A glutamate at the end of a run of acidic loop residues marks this site on the L-amino acid N-acyltransferase YncA, with a patch of prolines, leucines and isoleucine beside it. Facing it is a 66-residue minibinder with two helices.

Target: MQIHQAEWDDDDVQRLTTEQQDEVRARYGGRDEPGAHPTAADVGVVLVARDDDGTPLGCGALRDLGGGVAEVKRMYVVPAARGRGVSKAVLAGLEDAAREQGWTTLRLETGPLQPEAIGLYEGAGYRPIAAFGAYVGDPDAEESLFLERVLEGGTPAPASPAPAGHAPRDSATRLIQ

Starting binder: SNMTPAQVARRLAELRPRYAVLKAELHVLRDEGKGTLSEILATAYERELVRIEIDALERQRAAQAQ

Computed backbone of the complex, before any changes:
Amino acid sequence: MQIHQAEWDDDDVQRLTTEQQDEVRARYGGRDEPGAHPTAADVGVVLVARDDDGTPLGCGALRDLGGGVAEVKRMYVVPAARGRGVSKAVLAGLEDAAREQGWTTLRLETGPLQPEAIGLYEGAGYRPIAAFGAYVGDPDAEESLFLERVLEGGTPAPASPAPAGHAPRDSATRLIQ
Amino acid sequence: SNMTPAQVARRLAELRPRYAVLKAELHVLRDEGKGTLSEILATAYERELVRIEIDALERQRAAQAQ
């Protein structure tokens, strides 16, 4: 399984996102998702997971909210590929892409009838927050859950600074995140 | 469901107060930040199932009135 960047308008992306929307609608008694749908203009990152033969397995996207914040949208894994760590790989890829874009915070909206998605985000360190952006005061989002993760920088957390046998250097060299 | 109009009305009378209680609880847990994720999820899950049943019964009641 490999993670590939794609365009929002890619045919596989559009098919996967249509399937995701159909599944959400079916789970919630016919109700559509709240909020404005993502567009090619506001989506900054799209990732597709593919099997070794190029078969699409799942996707995810980031929508720019401004101010160093992005929204995770359209997380989906086809039913046949579930239980294989595809969603974890896509989410990790989105988080890496967010760091490269200079986004420090990822937020998302999800529903309470998607326990597998909630388990994924909780396991990845997302925490509950109040409604944000356009979801504030939206009656269609009253049943929604909102989660957030503040990303650490793109450098690994230091296990140790530069070789300790030297006199200490300025602290900026050792603590850049 | 093949519920009569009286059965629909009775079930709605049970569900609407339950929905109101769950909505108020979720506001405290989620929006005021007083709940753990587990508490928020359990409350939100039940509220959503109640909402779906209310919506289905309201559609049935509207159809029975026509």

All structures and outcomes here are computed, and no affinity has been measured.

That glutamate is the target's E143. Binder helix 1 meets its loop through Y19, K23 and R30, while helix 2 lies across the target's Y28, P112, L113, I118 and P128. Each step mutates the reference, meaning the best binder so far.

Does L41E raise binding?

Prediction: It does, by a large margin, and becomes the reference. In helix 2, the glutamate rests against the target's I118 just as the leucine does, presumably through its methylene groups. Nearby, binder L37 gains contact with target I118 and L147, and binder I40 with target L145. Better seating of these neighbours may explain the gain, since the new charge has no evident partner.

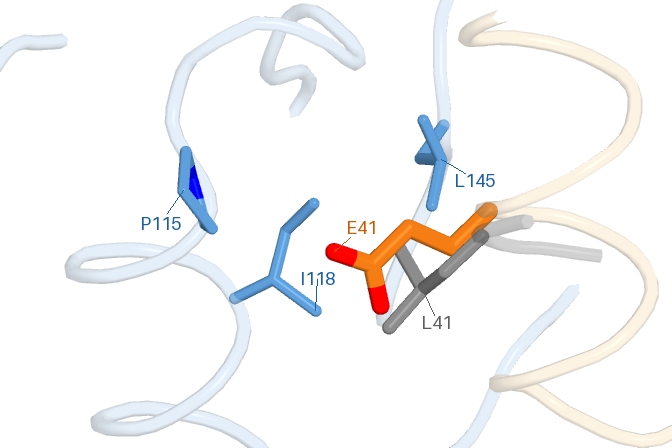
L41E beside the target's P115, I118 and L145, with the old side chain gray, the new one orange and target residues blue. Throughout, dashed lines are the polar contacts of just the one model drawn; the description keeps to bonds found in a majority of the models.

Does the T4S/E41L/E48Q variant retain less affinity than the reference?

Prediction: No, it holds more, and is carried forward. In helix 2, Q48 keeps the glutamate's packing on target Y28, P112, L113 and E143 without placing a negative charge beside E143. The restored L41 covers target P112, I118 and L145, and binder R51 now reaches target P139 and D140. S4, in a loop, stays off the interface. Relief of repulsion is a plausible cause, though no mutation is tested alone.

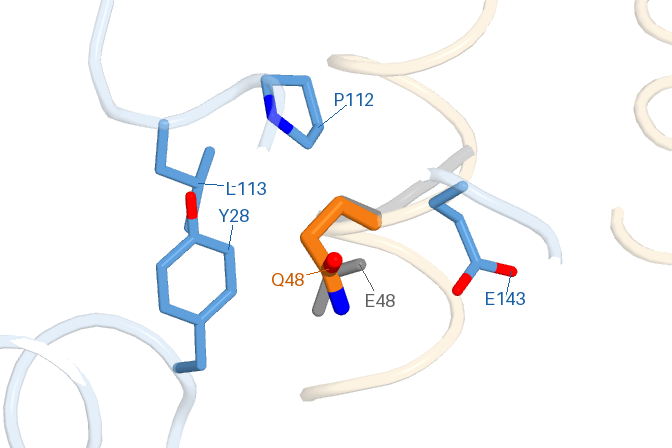
E48Q among the target's Y28, P112, L113 and E143.

Would you expect L41I to destabilise the complex?

Prediction: No, stability likely stays about the same, and L41 is kept. Isoleucine still meets target I118 and L145 but misses P112, and binder L37 and I40 lose some packing. The position seems to tolerate a change in branching.

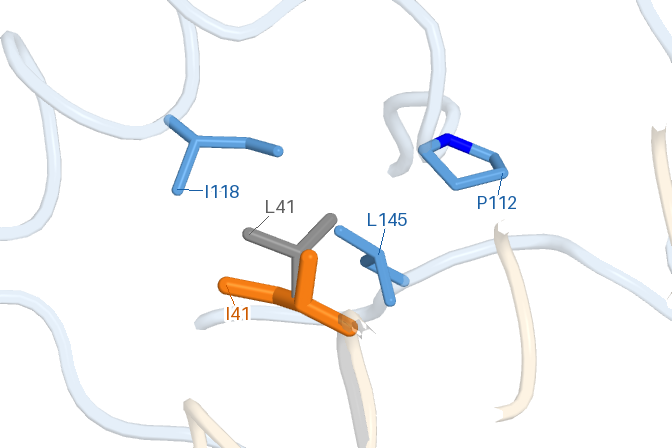
L41I with the target's P112, I118 and L145.

Is the D31A variant going to bind worse?

Prediction: Yes, far worse. Binder D31, in helix 1, only grazes target A130 and A131, and alanine makes no lasting contact. Next door, binder R30 loses its packing on target F146 and its bond to the A141 backbone, while binder K23 parts from target E142. The aspartate may help position R30, although its own contacts hardly explain so large a drop.

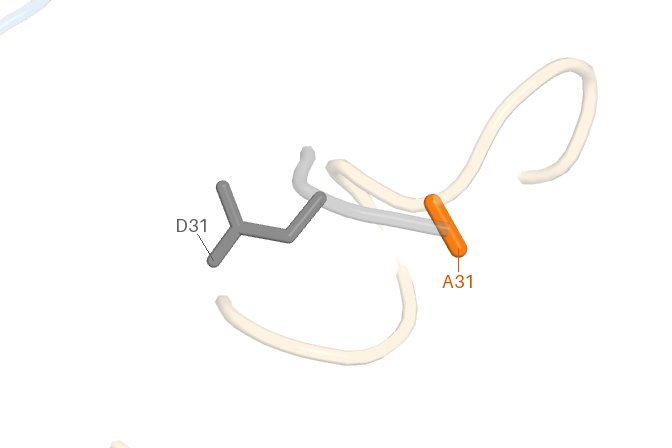
D31A, with the old binder laid onto the new pose and no target residue near enough to draw.

How does L37R/R47H/R51N compare with the reference?

Prediction: It probably underperforms badly, and no reliable bound arrangement emerges. All three mutations lie in helix 2. In the reference, L37 sits against target I118, E122 and P128, R47 pairs with target E142 and E143, and R51 with D140 and E143. The variant puts charge on a largely nonpolar patch and removes charge facing the acidic loop, and either could be responsible.

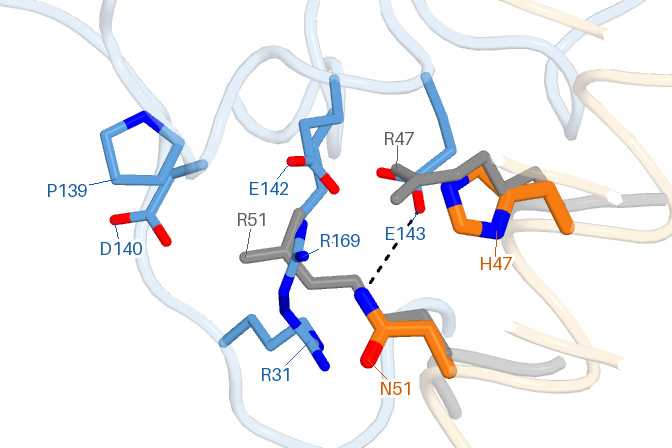
R51N and R47H with the target's R31, P139, D140, E142, E143 and R169.

What is your verdict on L26N/D55Y/R59Y: tighter, looser or the same?

Prediction: Much looser. In helix 1, position 26 only brushes the acidic loop before and after. In helix 2, D55 gives up its salt bridge to the target's R31, R59 loses a faint contact with target G29, and neither tyrosine finds a partner. The lost bridge is a reasonable suspect, but the mutations cannot be separated.

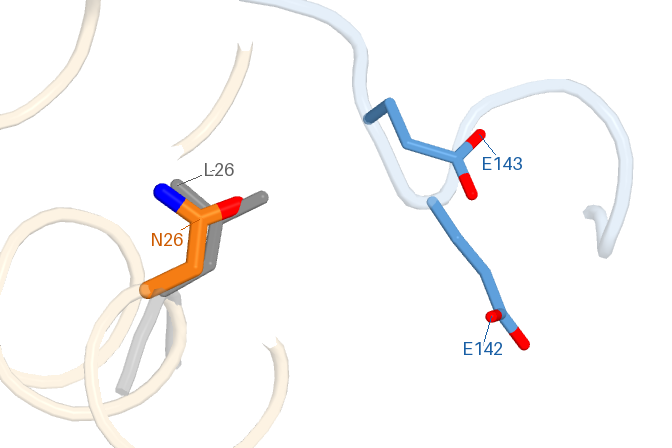
L26N near the target's E142 and E143.

Does R51K strengthen binding?

Prediction: It doesn't; it lowers it sharply. Binder R51 bridges to target D140 and E143, bonds to the P139 backbone and lies against target R31 despite their like charges. Lysine keeps only the packing on E143. The binder shifts, and its R30 loses much of its hold. Positive charge alone seems insufficient here, as lysine lacks the reach and the broad hydrogen-bonding head of arginine.

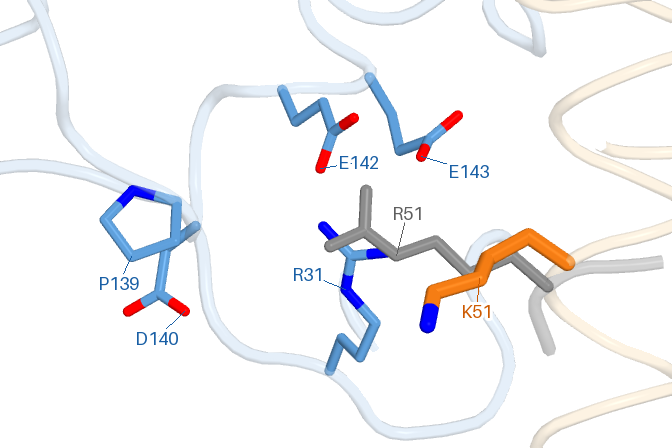
R51K with the target's R31, P139, D140, E142 and E143.

Does the L37E variant hold less affinity than the reference?

Prediction: Yes, far less, and the model cannot place it with confidence. Binder L37 lies on target I118, P128 and E122. A glutamate there would bring a carboxylate against nonpolar side chains and close to another acid. That fits a dislike of charge at this position, as the earlier variant containing L37R also suggests.

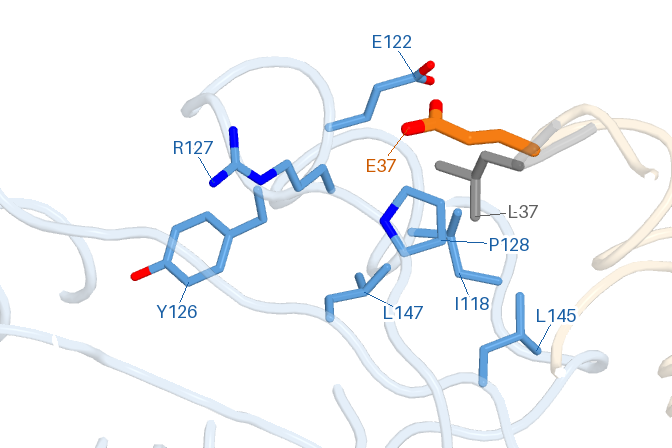
L37E, laid onto the earlier design's pose, among the target's I118, E122, Y126, R127, P128, L145 and L147.

Would R30Q make the complex less stable?

Prediction: Yes, it is likely much less stable. From helix 1, R30 bonds to the backbone of target A141, E142 and S144 and rests on F146. Glutamine does none of this and merely skims target P163. The binder moves, loosening its L37 and I40. Arginine's long arm and multiple donors appear well matched to the backbone carbonyls of this loop.

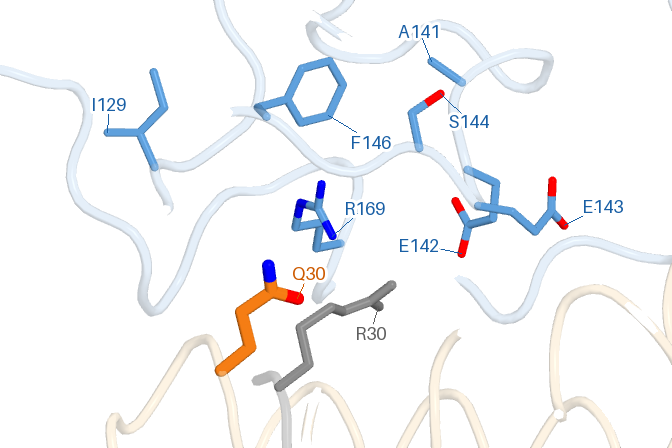
R30Q with the target's I129, A141, E142, E143, S144, F146 and R169.

Will L26H bind the target worse?

Prediction: No, about equally, so L26 stays. Where leucine has only a glancing contact, histidine bonds to the backbone of target E142 and S144 and leans on E143. Meanwhile, binder K23 and R51 lose their salt bridges to target E142 and D140, respectively. The gains and losses may simply cancel.

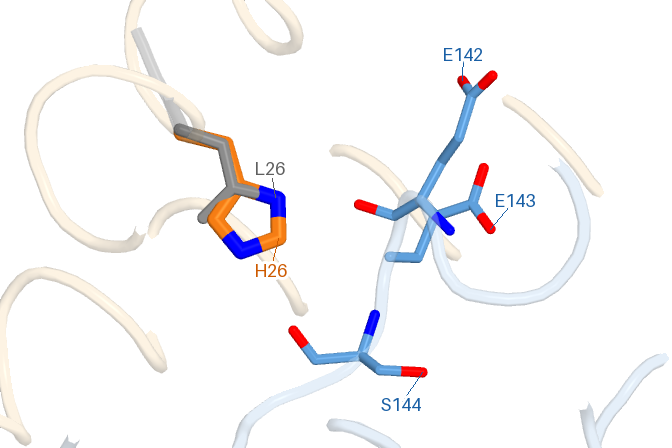
L26H beside the target's E142, E143 and S144.

How would you rate R47I/Q48E/D55Y against the reference?

Prediction: It probably underperforms. I47 still touches target E143 but cannot form the arginine's salt bridges. E48 puts a negative charge back beside E143, although it also pairs with target R31, which Y55 now only skirts. Renewed repulsion would fit the result of step 2, but the other two mutations could contribute as well.

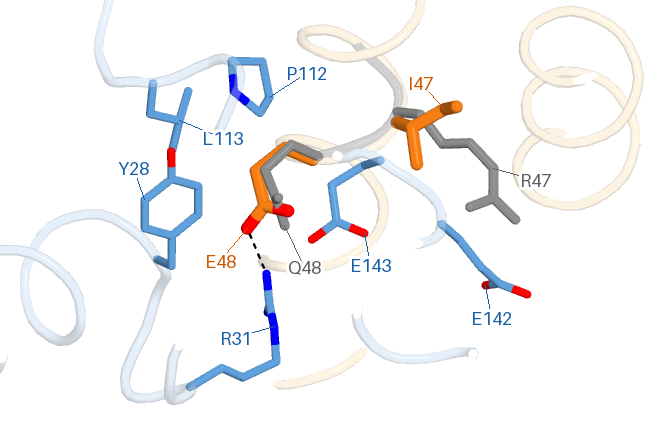
Q48E and R47I with the target's Y28, R31, P112, L113, E142 and E143.

Is binding tighter, looser or the same with R30S/R47H/R59E?

Prediction: Far looser. S30 loses all of the arginine's contacts with the target's loop and F146. H47 trades salt bridges for a hydrogen bond to target E143, and E59 has no steady partner. Given the result for R30Q alone, losing binder R30 is the likeliest cause, though it is not isolated here.

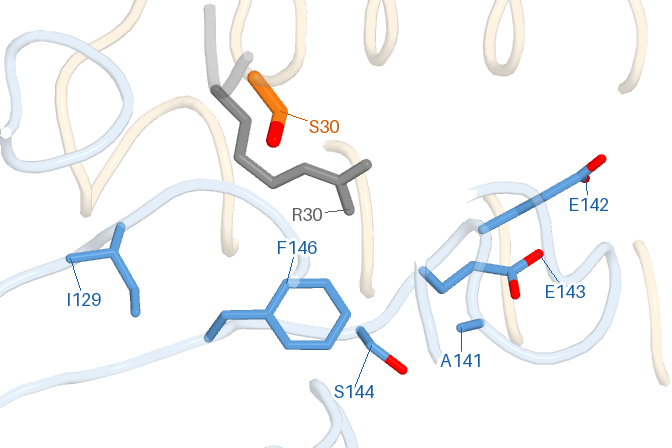
R30S with the target's I129, A141, E142, E143, S144 and F146.

Does R59K improve binding?

Prediction: It doesn't; binding is flat, and the reference stands. Late in helix 2, R59 scarcely reaches target G29, and lysine makes no regular contact. At the rim of the interface, the two positive side chains seem interchangeable.

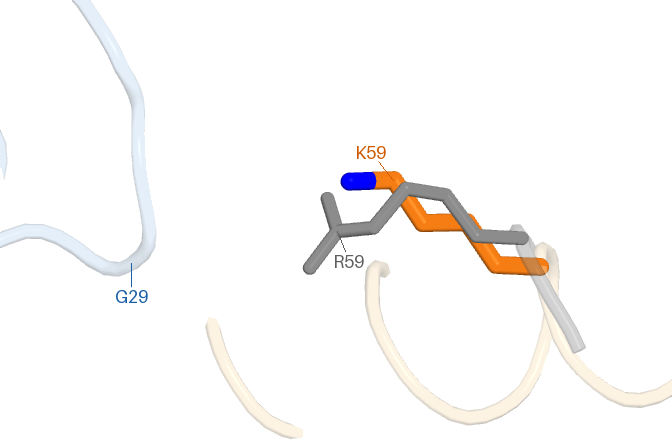
R59K near the target's G29.

Does D31F/L37F/R51A leave the binder with less affinity?

Prediction: Yes, much less. F37 keeps the leucine's contacts and adds target L147. However, F31 finds no partner, A51 gives up the arginine's bonds to the acidic loop, and binder R30 lets go of that loop's backbone. Positions 31 and 51 are each sensitive on their own, so the result says little about phenylalanine at 37.

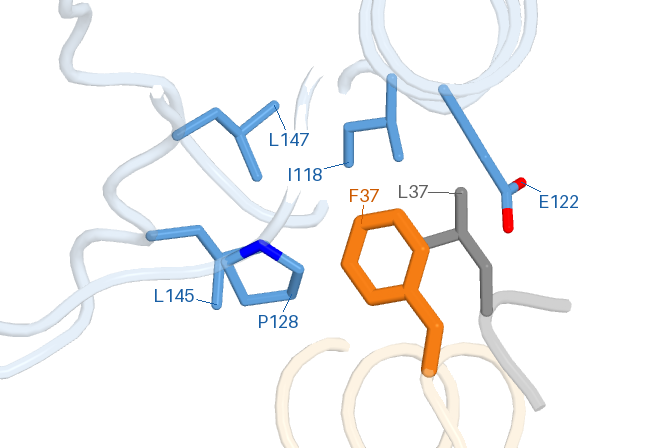
L37F among the target's I118, E122, P128, L145 and L147.

Do you expect P17R/A20E/E32D to destabilise the complex?

Prediction: Yes, it is likely destabilised. None of these helix 1 positions holds a contact with the target, before or after. Yet the binder shifts, and its R30 loses the backbone of target A141, E142 and S144. Direct contacts do not explain this, and a change in how the helix sits is only one possibility.

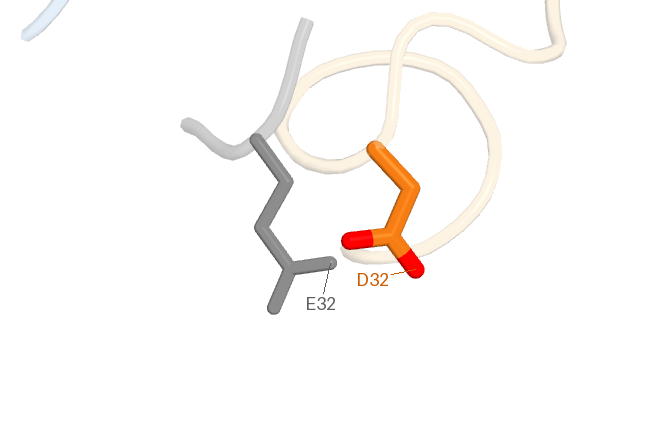
E32D, with no target residue close enough to be drawn.

Is the R47M variant going to bind worse?

Prediction: No, better, and it becomes the reference. Methionine replaces the salt bridges to target E142 and E143 with packing on both. Binder Y19 gains a hydrogen bond to E142 and packing on E143, while binder R51 loses target D140 and binder R30 loses A141. A long, flexible, neutral chain may fit better beside R51 than another arginine. The variants with histidine or isoleucine here carry other mutations, so they cannot confirm this.

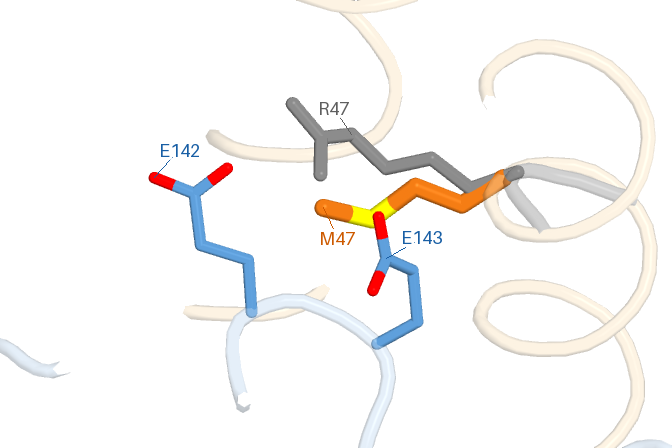
R47M against the target's E142 and E143.

The best design overall is the starting binder plus T4S/R47M/E48Q. It is predicted to bind far better than the start, with a confidently modelled interface.

Final binder: SNMSPAQVARRLAELRPRYAVLKAELHVLRDEGKGTLSEILATAYEMQLVRIEIDALERQRAAQAQ

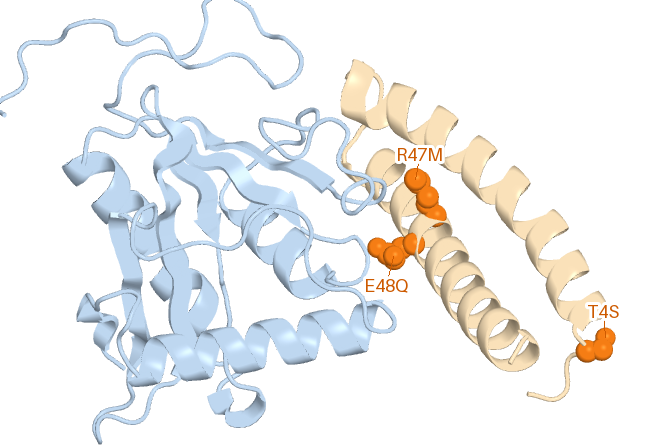
The final complex, with the target pale blue, the binder pale orange and side chains that differ from the start as orange spheres.

The predictions favor arginines at binder positions 30 and 51, the first holding the backbone of the target's acidic loop and the second pairing with its carboxylates. Around target E142 and E143, they favor neutral side chains at binder 47 and 48, here methionine and glutamine, with binder Y19 and K23 adding polar contacts. They also favor keeping binder D31 despite its modest footprint and, less certainly, binder D55 opposite target R31.

Across the target's nonpolar patch, the favored binder has leucine at 37, supported by I40, A44, Y45 and I52. Binder position 41 is more forgiving, accepting leucine, isoleucine or, in the starting background, glutamate, and positions 26 and 59 each tolerate the single swap tried. The predictions argue against shortening R30 or R51, placing a charge at 37 and, more tentatively, putting an acid at 48. Even mutations away from the contact surface call for care, since they can unseat R30 in the modelled complex.